# Side-chain chemistry of a nanobody against a DUF2849 protein

Binding an acidic surface means compensating carboxylates for the water they lose, while still offering nonpolar contact to any hydrophobic groups among them. The site considered here, on a DUF2849 domain-containing protein from Paracoccaceae, poses this problem across a helix and its neighbouring loops and strands.

Target sequence: MTTLQPQKVISAKDTNDGEVVYLTSCDAWTPDVSIAELLSEEDFGWRLAFAQRLREVVDATLIDAREGAHGLSELVAA

Starting nanobody (VHH) sequence: QVQLVESGGGLVQAEGSLRLSCLVSGDFSPSSAVGWYRQAPGKQREFVARINSFGRIMYADSVRGRFTISKDNSKKTLYLQMGSLQPEDTAVYYCRLTFGTRYWGQGTQVTVSS

A model of the two together, with the target as the first chain:
Amino acid sequence: MTTLQPQKVISAKDTNDGEVVYLTSCDAWTPDVSIAELLSEEDFGWRLAFAQRLREVVDATLIDAREGAHGLSELVAA
Amino acid sequence: QVQLVESGGGLVQAEGSLRLSCLVSGDFSPSSAVGWYRQAPGKQREFVARINSFGRIMYADSVRGRFTISKDNSKKTLYLQMGSLQPEDTAVYYCRLTFGTRYWGQGTQVTVSS
Repeated sequence: MTTLQPQKVISAKDTNDGEVVYLTSCDAWTPDVSIAELLSEEDFGWRLAFAQRLREVVDATLIDAREGAHGLSELVAA
Repeated sequence: QVQLVESGGGLVQAEGSLRLSCLVSGDFSPSSAVGWYRQAPGKQREFVARINSFGRIMYADSVRGRFTISKDNSKKTLYLQMGSLQPEDTAVYYCRLTFGTRYWGQGTQVTVSS
């Protein structure tokens, strides 16, 4: 696979403390963006809809990201 | 390396059933997500079902209640049991494994006649 595609992660705010958290492929939330699930276009809609139904977070949204070293996720600077 | 081979597709009448299989060669990692996607002619590939590494199952709304995803780790095989099939389920079905990289099978054609 060599096609460049826009990639994103899902971020949200923890309802208990307002901490910025990211959705993992295990459906858990983490403040560590490097283990966030890196999504391609086929996953944007259904993953965001899933995240927006969860009550432990608010403001779930897709944000730009890329694959960094060793396959870890990293945010793209704005 | 991971390779995925789908089988079990075919032609079926509306309201019929099919069971798809996906044989995984290579390592099944506990941190892998495994699932099924489909692509109808002229459309984007869309999500169908997934099992995450902890066993949580998710379905697309369009298939919930009709399709069942499962896996057999001893056989390294992912399954999709499709019931109550309708013509709009016609597509090439792909299994996917995500382990750092997305690995796709070659696809298996499912055709549902009215």

Residues are numbered sequentially along each chain, not by an antibody scheme, and belong to the binder unless assigned to the target. All structures and outcomes are computed predictions, not measurements, and real binding may differ.

In the starting design, Arg50 and Arg56 of the second binding loop (CDR2) pair with target Asp27, and Arg96 of CDR3 pairs with target Glu42 and Asp43. Phe47 and Met58 lie against target Trp46. Each variant derives from the best design so far and is compared with it.

1. What F99Q and G100T in CDR3 do is boost predicted binding. Neither position previously held a steady contact; Gln99 now grazes target Gly71 and Thr100 target Glu67. The Ser31 backbone gains a hydrogen bond to target Ser25, while Arg102 loses its bonds to target Leu38 and Ser40. These contacts do not readily explain the gain. Both replacements are carried forward.

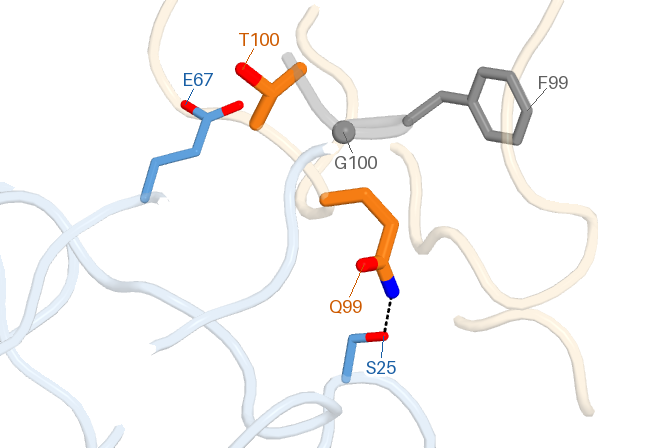
F99Q and G100T near target Ser25 and Glu67, with old side chains gray, new ones orange and target residues blue. Only one of the repeated predictions is pictured each time, with dashes for its possible hydrogen bonds; a bond that most other predictions lack is treated as absent in the text.

2. The S53V and F54L variant, altered in CDR2, is predicted to engage the target less strongly than the best design so far. Val53 meets target Cys26 more fully than serine did and Leu54 still touches it, but Ser31 loses its bond to target Ser25. An aromatic ring may cover the cysteine better than leucine can.

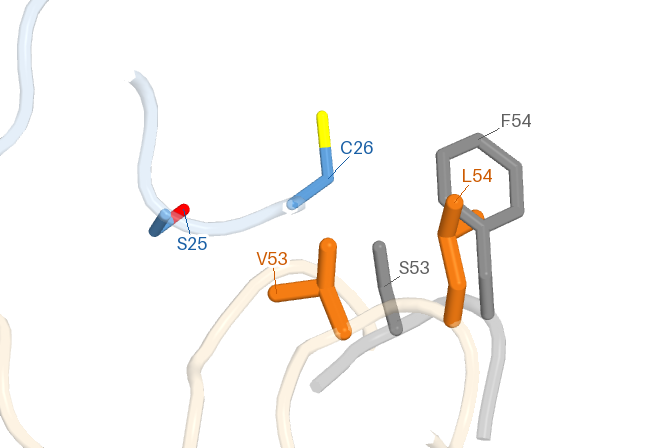
S53V and F54L beside target Ser25 and Cys26.

3. The binder is altered by R50V in CDR2 and T101P in CDR3, and its modelled grip is greatly loosened. Arg50 had formed salt bridges with target Asp27 and Glu37, and Thr101 a hydrogen bond with target Gln7. The variant cannot be placed reliably on the target; lost charge or proline's backbone constraint could be responsible.

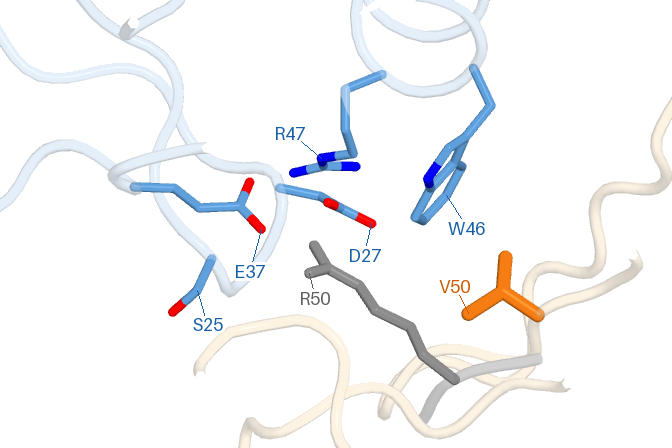
R50V among target Asp27, Glu37, Trp46 and Arg47.

4. When introduced together, S31Y in CDR1 and R50N severely impair predicted binding. Tyr31 loses the bond to target Ser25. Asn50 still rests on target Trp46 but, being short and neutral, cannot reproduce arginine's salt bridges.

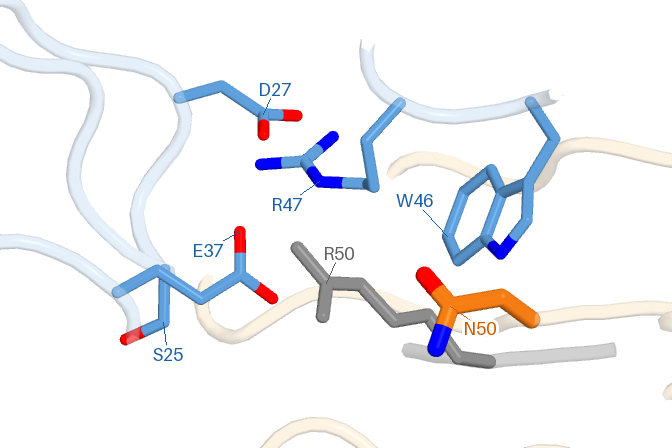
R50N with target Asp27, Glu37 and Trp46.

5. Within the binder, S31G and R50Y sharply decrease computed affinity. Gly31 gives up contact with target Ser25. Tyr50 bonds to that serine's backbone and lies against target Trp46, but the salt bridges are absent, suggesting that size and hydrogen bonding do not substitute for charge.

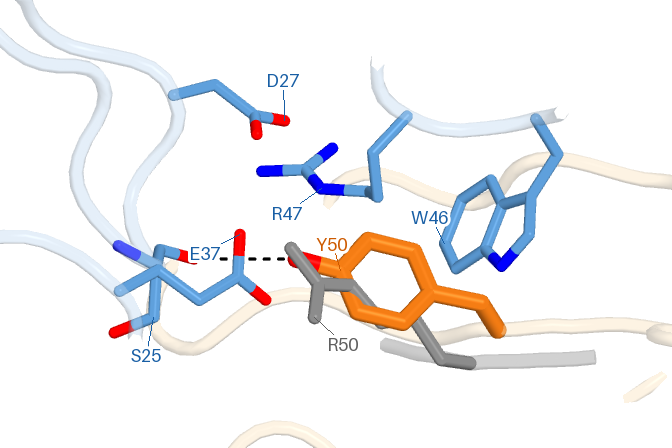
R50Y with target Ser25, Asp27, Glu37 and Trp46.

6. The verdict on R56N and M58Q in CDR2 is reduced predicted binding. Asn56 only brushes target Asp27, with which arginine formed a salt bridge. Gln58 keeps methionine's contacts with target Trp46 and Phe50, although a polar amide probably suits those rings less well.

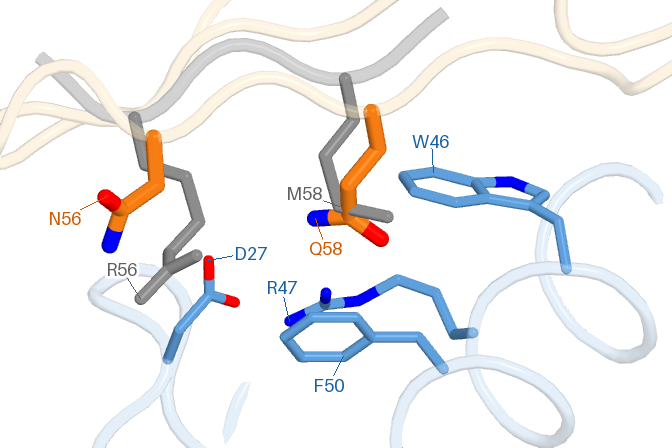
R56N and M58Q near target Asp27, Trp46 and Phe50.

7. The effect of V34L in CDR1 and T101R in CDR3 is to boost modelled binding. Position 34 has no steady contact before or after. Position 101 exchanges target Gln7 and Ser40 for a salt bridge with target Glu67. Nearby, Thr98 meets target Glu37, while Thr100 touches target Ile35 and bonds backbone to backbone with target Leu38. A better seated CDR3 seems to outweigh losing the Ser31 bond and the bridge from Arg50 to target Asp27. Both replacements are carried forward.

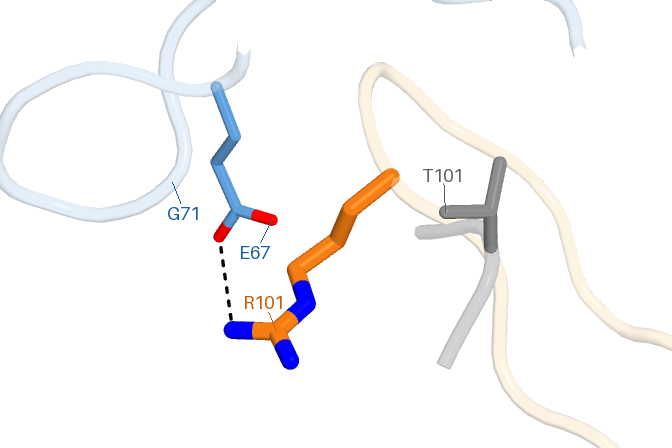
T101R near target Glu67 and Gly71, with the old binder laid onto the new pose.

8. The R50Y and R56A variant is expected to engage the target less strongly than the best design so far. Tyr50 hydrogen-bonds to target Asp27 and lies against target Trp46 and Phe50, but the two arginines' bridges to target Glu37 and Asp27 disappear. New bridges from Arg45 and Arg102 to target Glu42 and Asp43, respectively, may soften the loss.

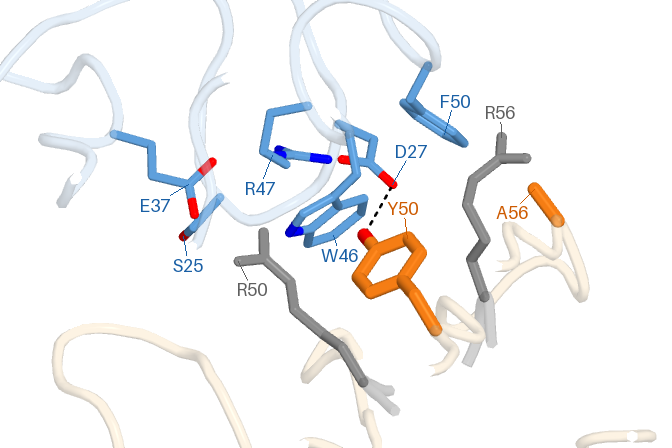
R50Y and R56A with target Asp27, Glu37, Trp46 and Phe50.

9. CDR1 is altered by S31N and A33G, and the predicted grip is thereby much loosened. Both positions lose their light contact with target Ser25. Arg50 regains target Asp27 but releases target Ser25 and Glu37, and Asn52 loses its bond to the backbone of target Cys26. The harm may therefore be indirect, passing through CDR2.

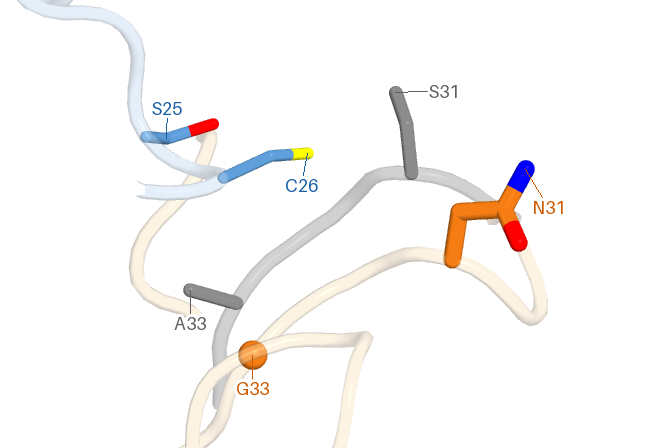
S31N and A33G beside target Ser25 and Cys26.

10. When introduced into this binder, S31K and Q99Y improve predicted binding. Both positions progress from glancing contacts to hydrogen bonds between their backbones and target Ser25. Lys31 also lies against target Cys26 and Tyr99 against target Ile35, plausibly supplying useful nonpolar surface. Arg96 switches from target Glu42 to target Glu37. Both replacements are carried forward.

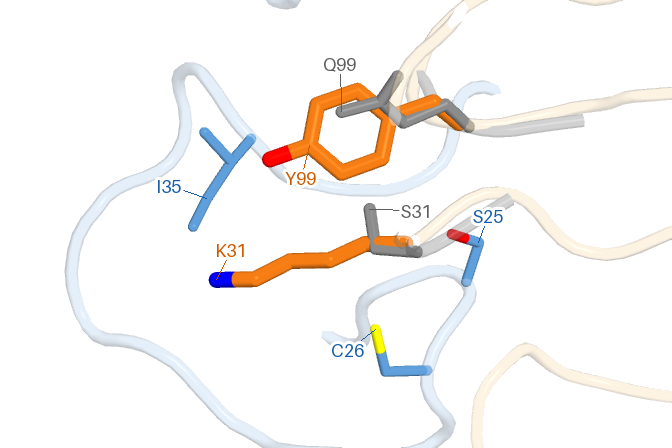
S31K and Q99Y with target Ser25, Cys26 and Ile35.

11. The N52S and R101F replacements, in CDR2 and CDR3, greatly decrease computed affinity. Ser52 loses asparagine's hydrogen bonds to target Cys26 and Asp27, probably for want of reach. Phe101 abandons the bridge with target Glu67 and rests on target Gly71, while Tyr99 loses its hold on target Ser25 and Ile35.

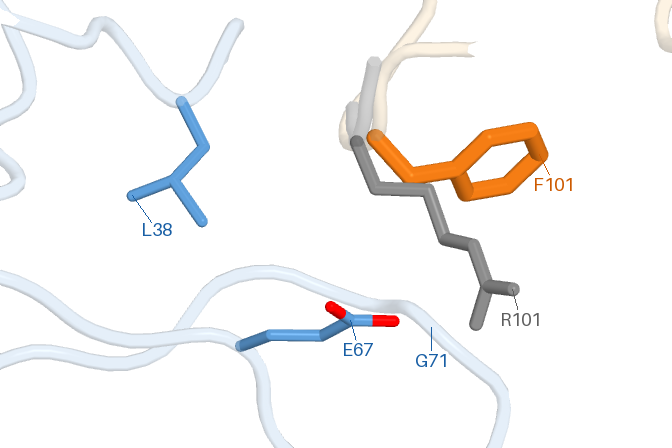
R101F near target Leu38, Glu67 and Gly71.

12. The verdict on S32Y in CDR1 and R101Y is much weaker predicted binding. Tyr32 lacks serine's faint contact with target Ser25, and Tyr101 moves from target Glu67 to target Gly71. Tyr99 and Thr100 lose backbone hydrogen bonds. A ring at position 101 may unsettle CDR3, although neither aromatic replacement is tested alone.

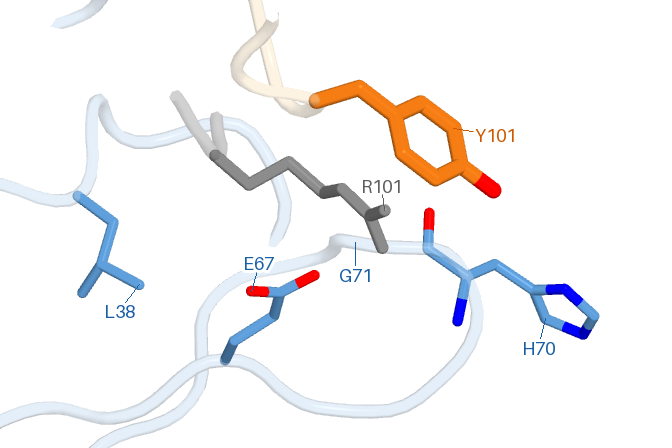
R101Y near target Leu38, Glu67, His70 and Gly71.

13. What K31I and Y99Q do is reduce modelled binding. Ile31 still touches target Cys26 but loses the backbone bond to target Ser25. Gln99 keeps its own bond to that serine but lacks the ring that covered target Ile35. Either loss could contribute.

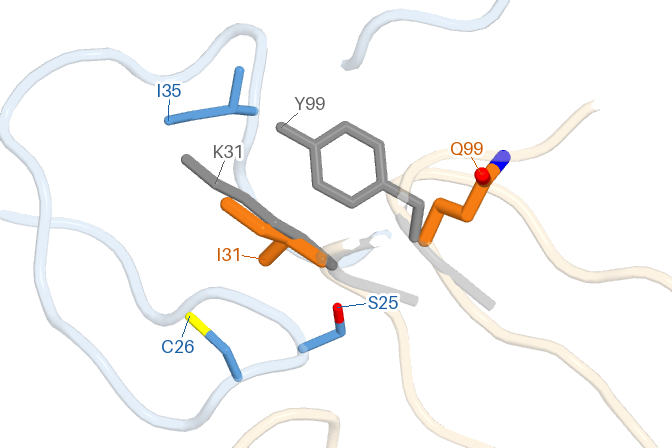
K31I and Y99Q with target Ser25, Cys26 and Ile35.

14. The N52F and T98H variant, altered in CDR2 and CDR3, is predicted to engage the target far less strongly. No reliable arrangement of the complex emerges. Thr98 had only skimmed the target, whereas Asn52 made hydrogen bonds that a phenyl ring cannot, so N52F is the likelier, though unproven, cause.

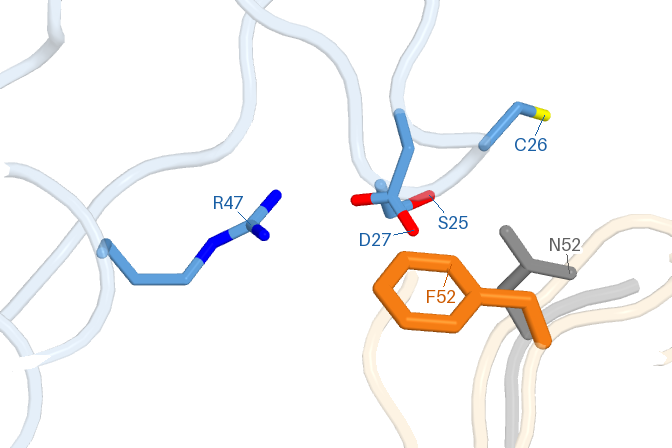
N52F near target Cys26 and Asp27, with the variant laid onto the earlier design's pose.

15. The binder is altered by S53N and R101T, and its computed grip stays about the same. Asn53 meets target Cys26 more fully than serine did, and Thr101 touches target Glu67 without a salt bridge. Tyr99 loses its contacts with target Ser25 and Ile35. The lost interactions appear dispensable or compensated, and the variant is not carried forward.

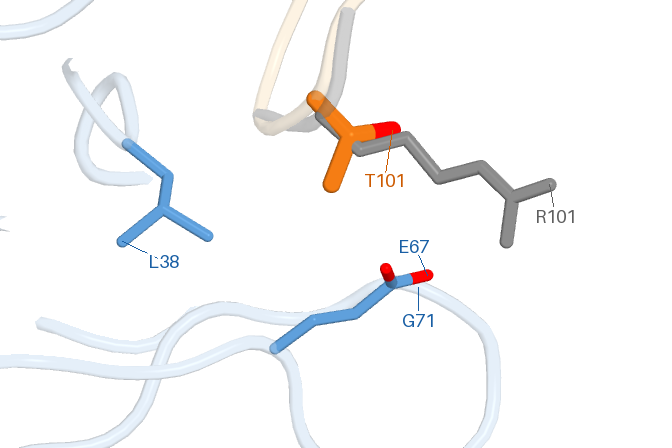
R101T near target Leu38, Glu67 and Gly71.

16. When introduced into CDR3, Y99S and R102A have little effect on predicted binding. Ser99 keeps the backbone bond to target Ser25 but leaves target Ile35, and Ala102 loses arginine's bonds to target Gln7, Leu38 and Ser40. New contacts from Thr98 to target Ser25 and Glu37 may compensate. Neither replacement is kept.

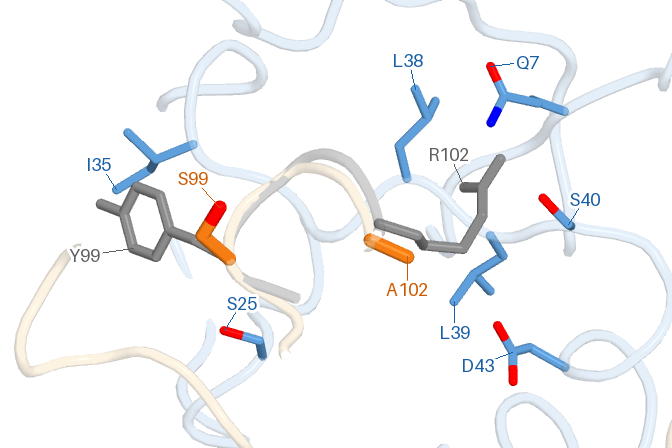
Y99S and R102A with target Gln7, Ser25, Ile35, Leu38 and Ser40.

17. Within the binder, F54V and R96Y decrease expected affinity. Val54 scarcely reaches target Cys26, which phenylalanine covered. Tyr96 exchanges bridges to target Glu37 and Asp43 for a faint contact with target Trp46. Arg102 takes over both acids but gives up bonds to target Gln7 and Leu38, apparently an incomplete repair.

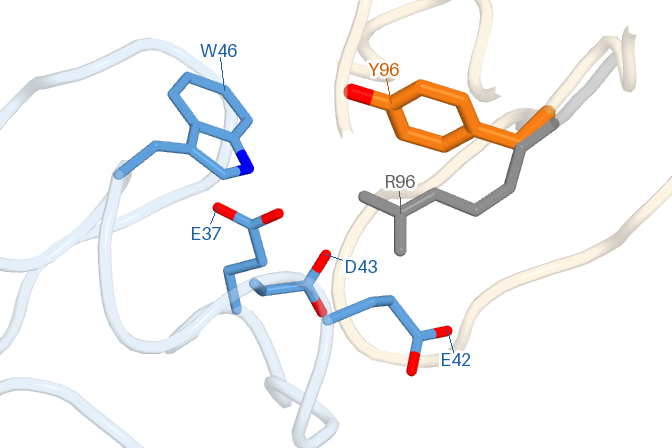
R96Y among target Glu37, Glu42, Asp43 and Trp46.

18. The verdict on R50Y and F54I is greatly reduced predicted binding. Tyr50 retains contact with target Ser25 and Trp46 but loses the bridges to target Asp27 and Glu37, again pointing to charge. Ile54 only grazes target Cys26, and Asn52, Arg96 and Tyr99 also lose polar interactions.

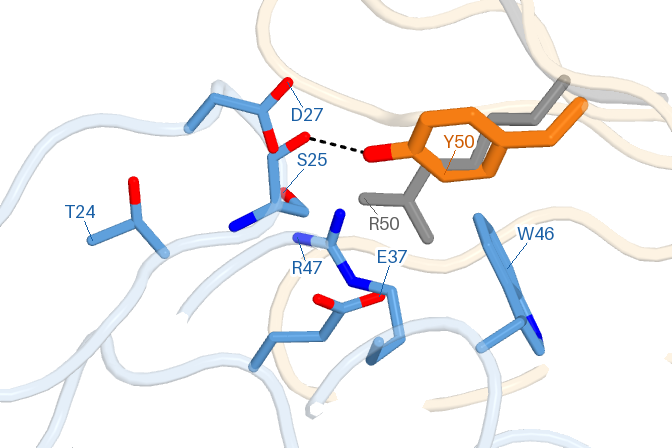
R50Y among target Ser25, Asp27, Glu37, Trp46 and Arg47.

The best design overall is variant 10, which is predicted to bind far better than the starting nanobody, through a confidently modelled interface. It differs from the start by S31K, V34L, F99Y, G100T and T101R.

Final sequence: QVQLVESGGGLVQAEGSLRLSCLVSGDFSPKSALGWYRQAPGKQREFVARINSFGRIMYADSVRGRFTISKDNSKKTLYLQMGSLQPEDTAVYYCRLTYTRRYWGQGTQVTVSS

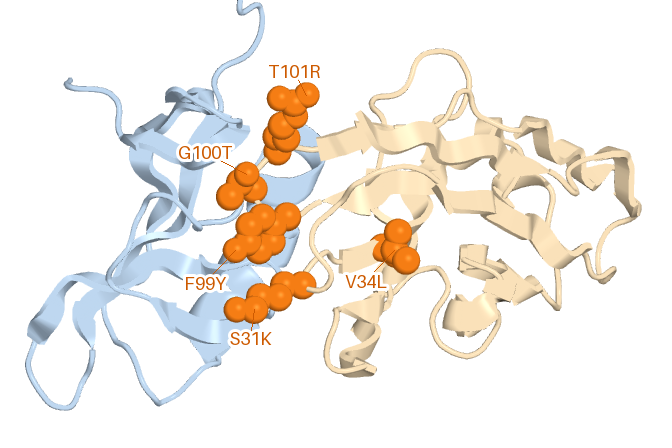
The final complex, with the target pale blue, the binder pale orange and side chains that differ from the start as orange spheres.

Because every variant carries two replacements, preferences at single positions remain inferences. The predictions most consistently favor Arg50, within reach of target Asp27 and Glu37, despite the like charge of target Arg47 nearby. They also favor Arg56 and Arg96 opposite the target's acids, and the hydrogen-bonding amide of Asn52 beside target Cys26 and Asp27.

Around these polar contacts, they favor Phe54 and Lys31 against target Cys26, and Met58 against target Trp46 and Phe50. Framework residues Tyr37, Phe47 and Trp104 line the target helix but are untested. CDR3, where Thr100 bonds to the target backbone, is more forgiving: arginine or threonine serves at 101, and serine at 99 is tolerated together with alanine at 102. The predictions weigh against neutral residues at 50, 56 and 96, aliphatic residues at 54, aromatic rings at 101, and changes that detach positions 31 and 52 from the target's Ser25 to Asp27 segment.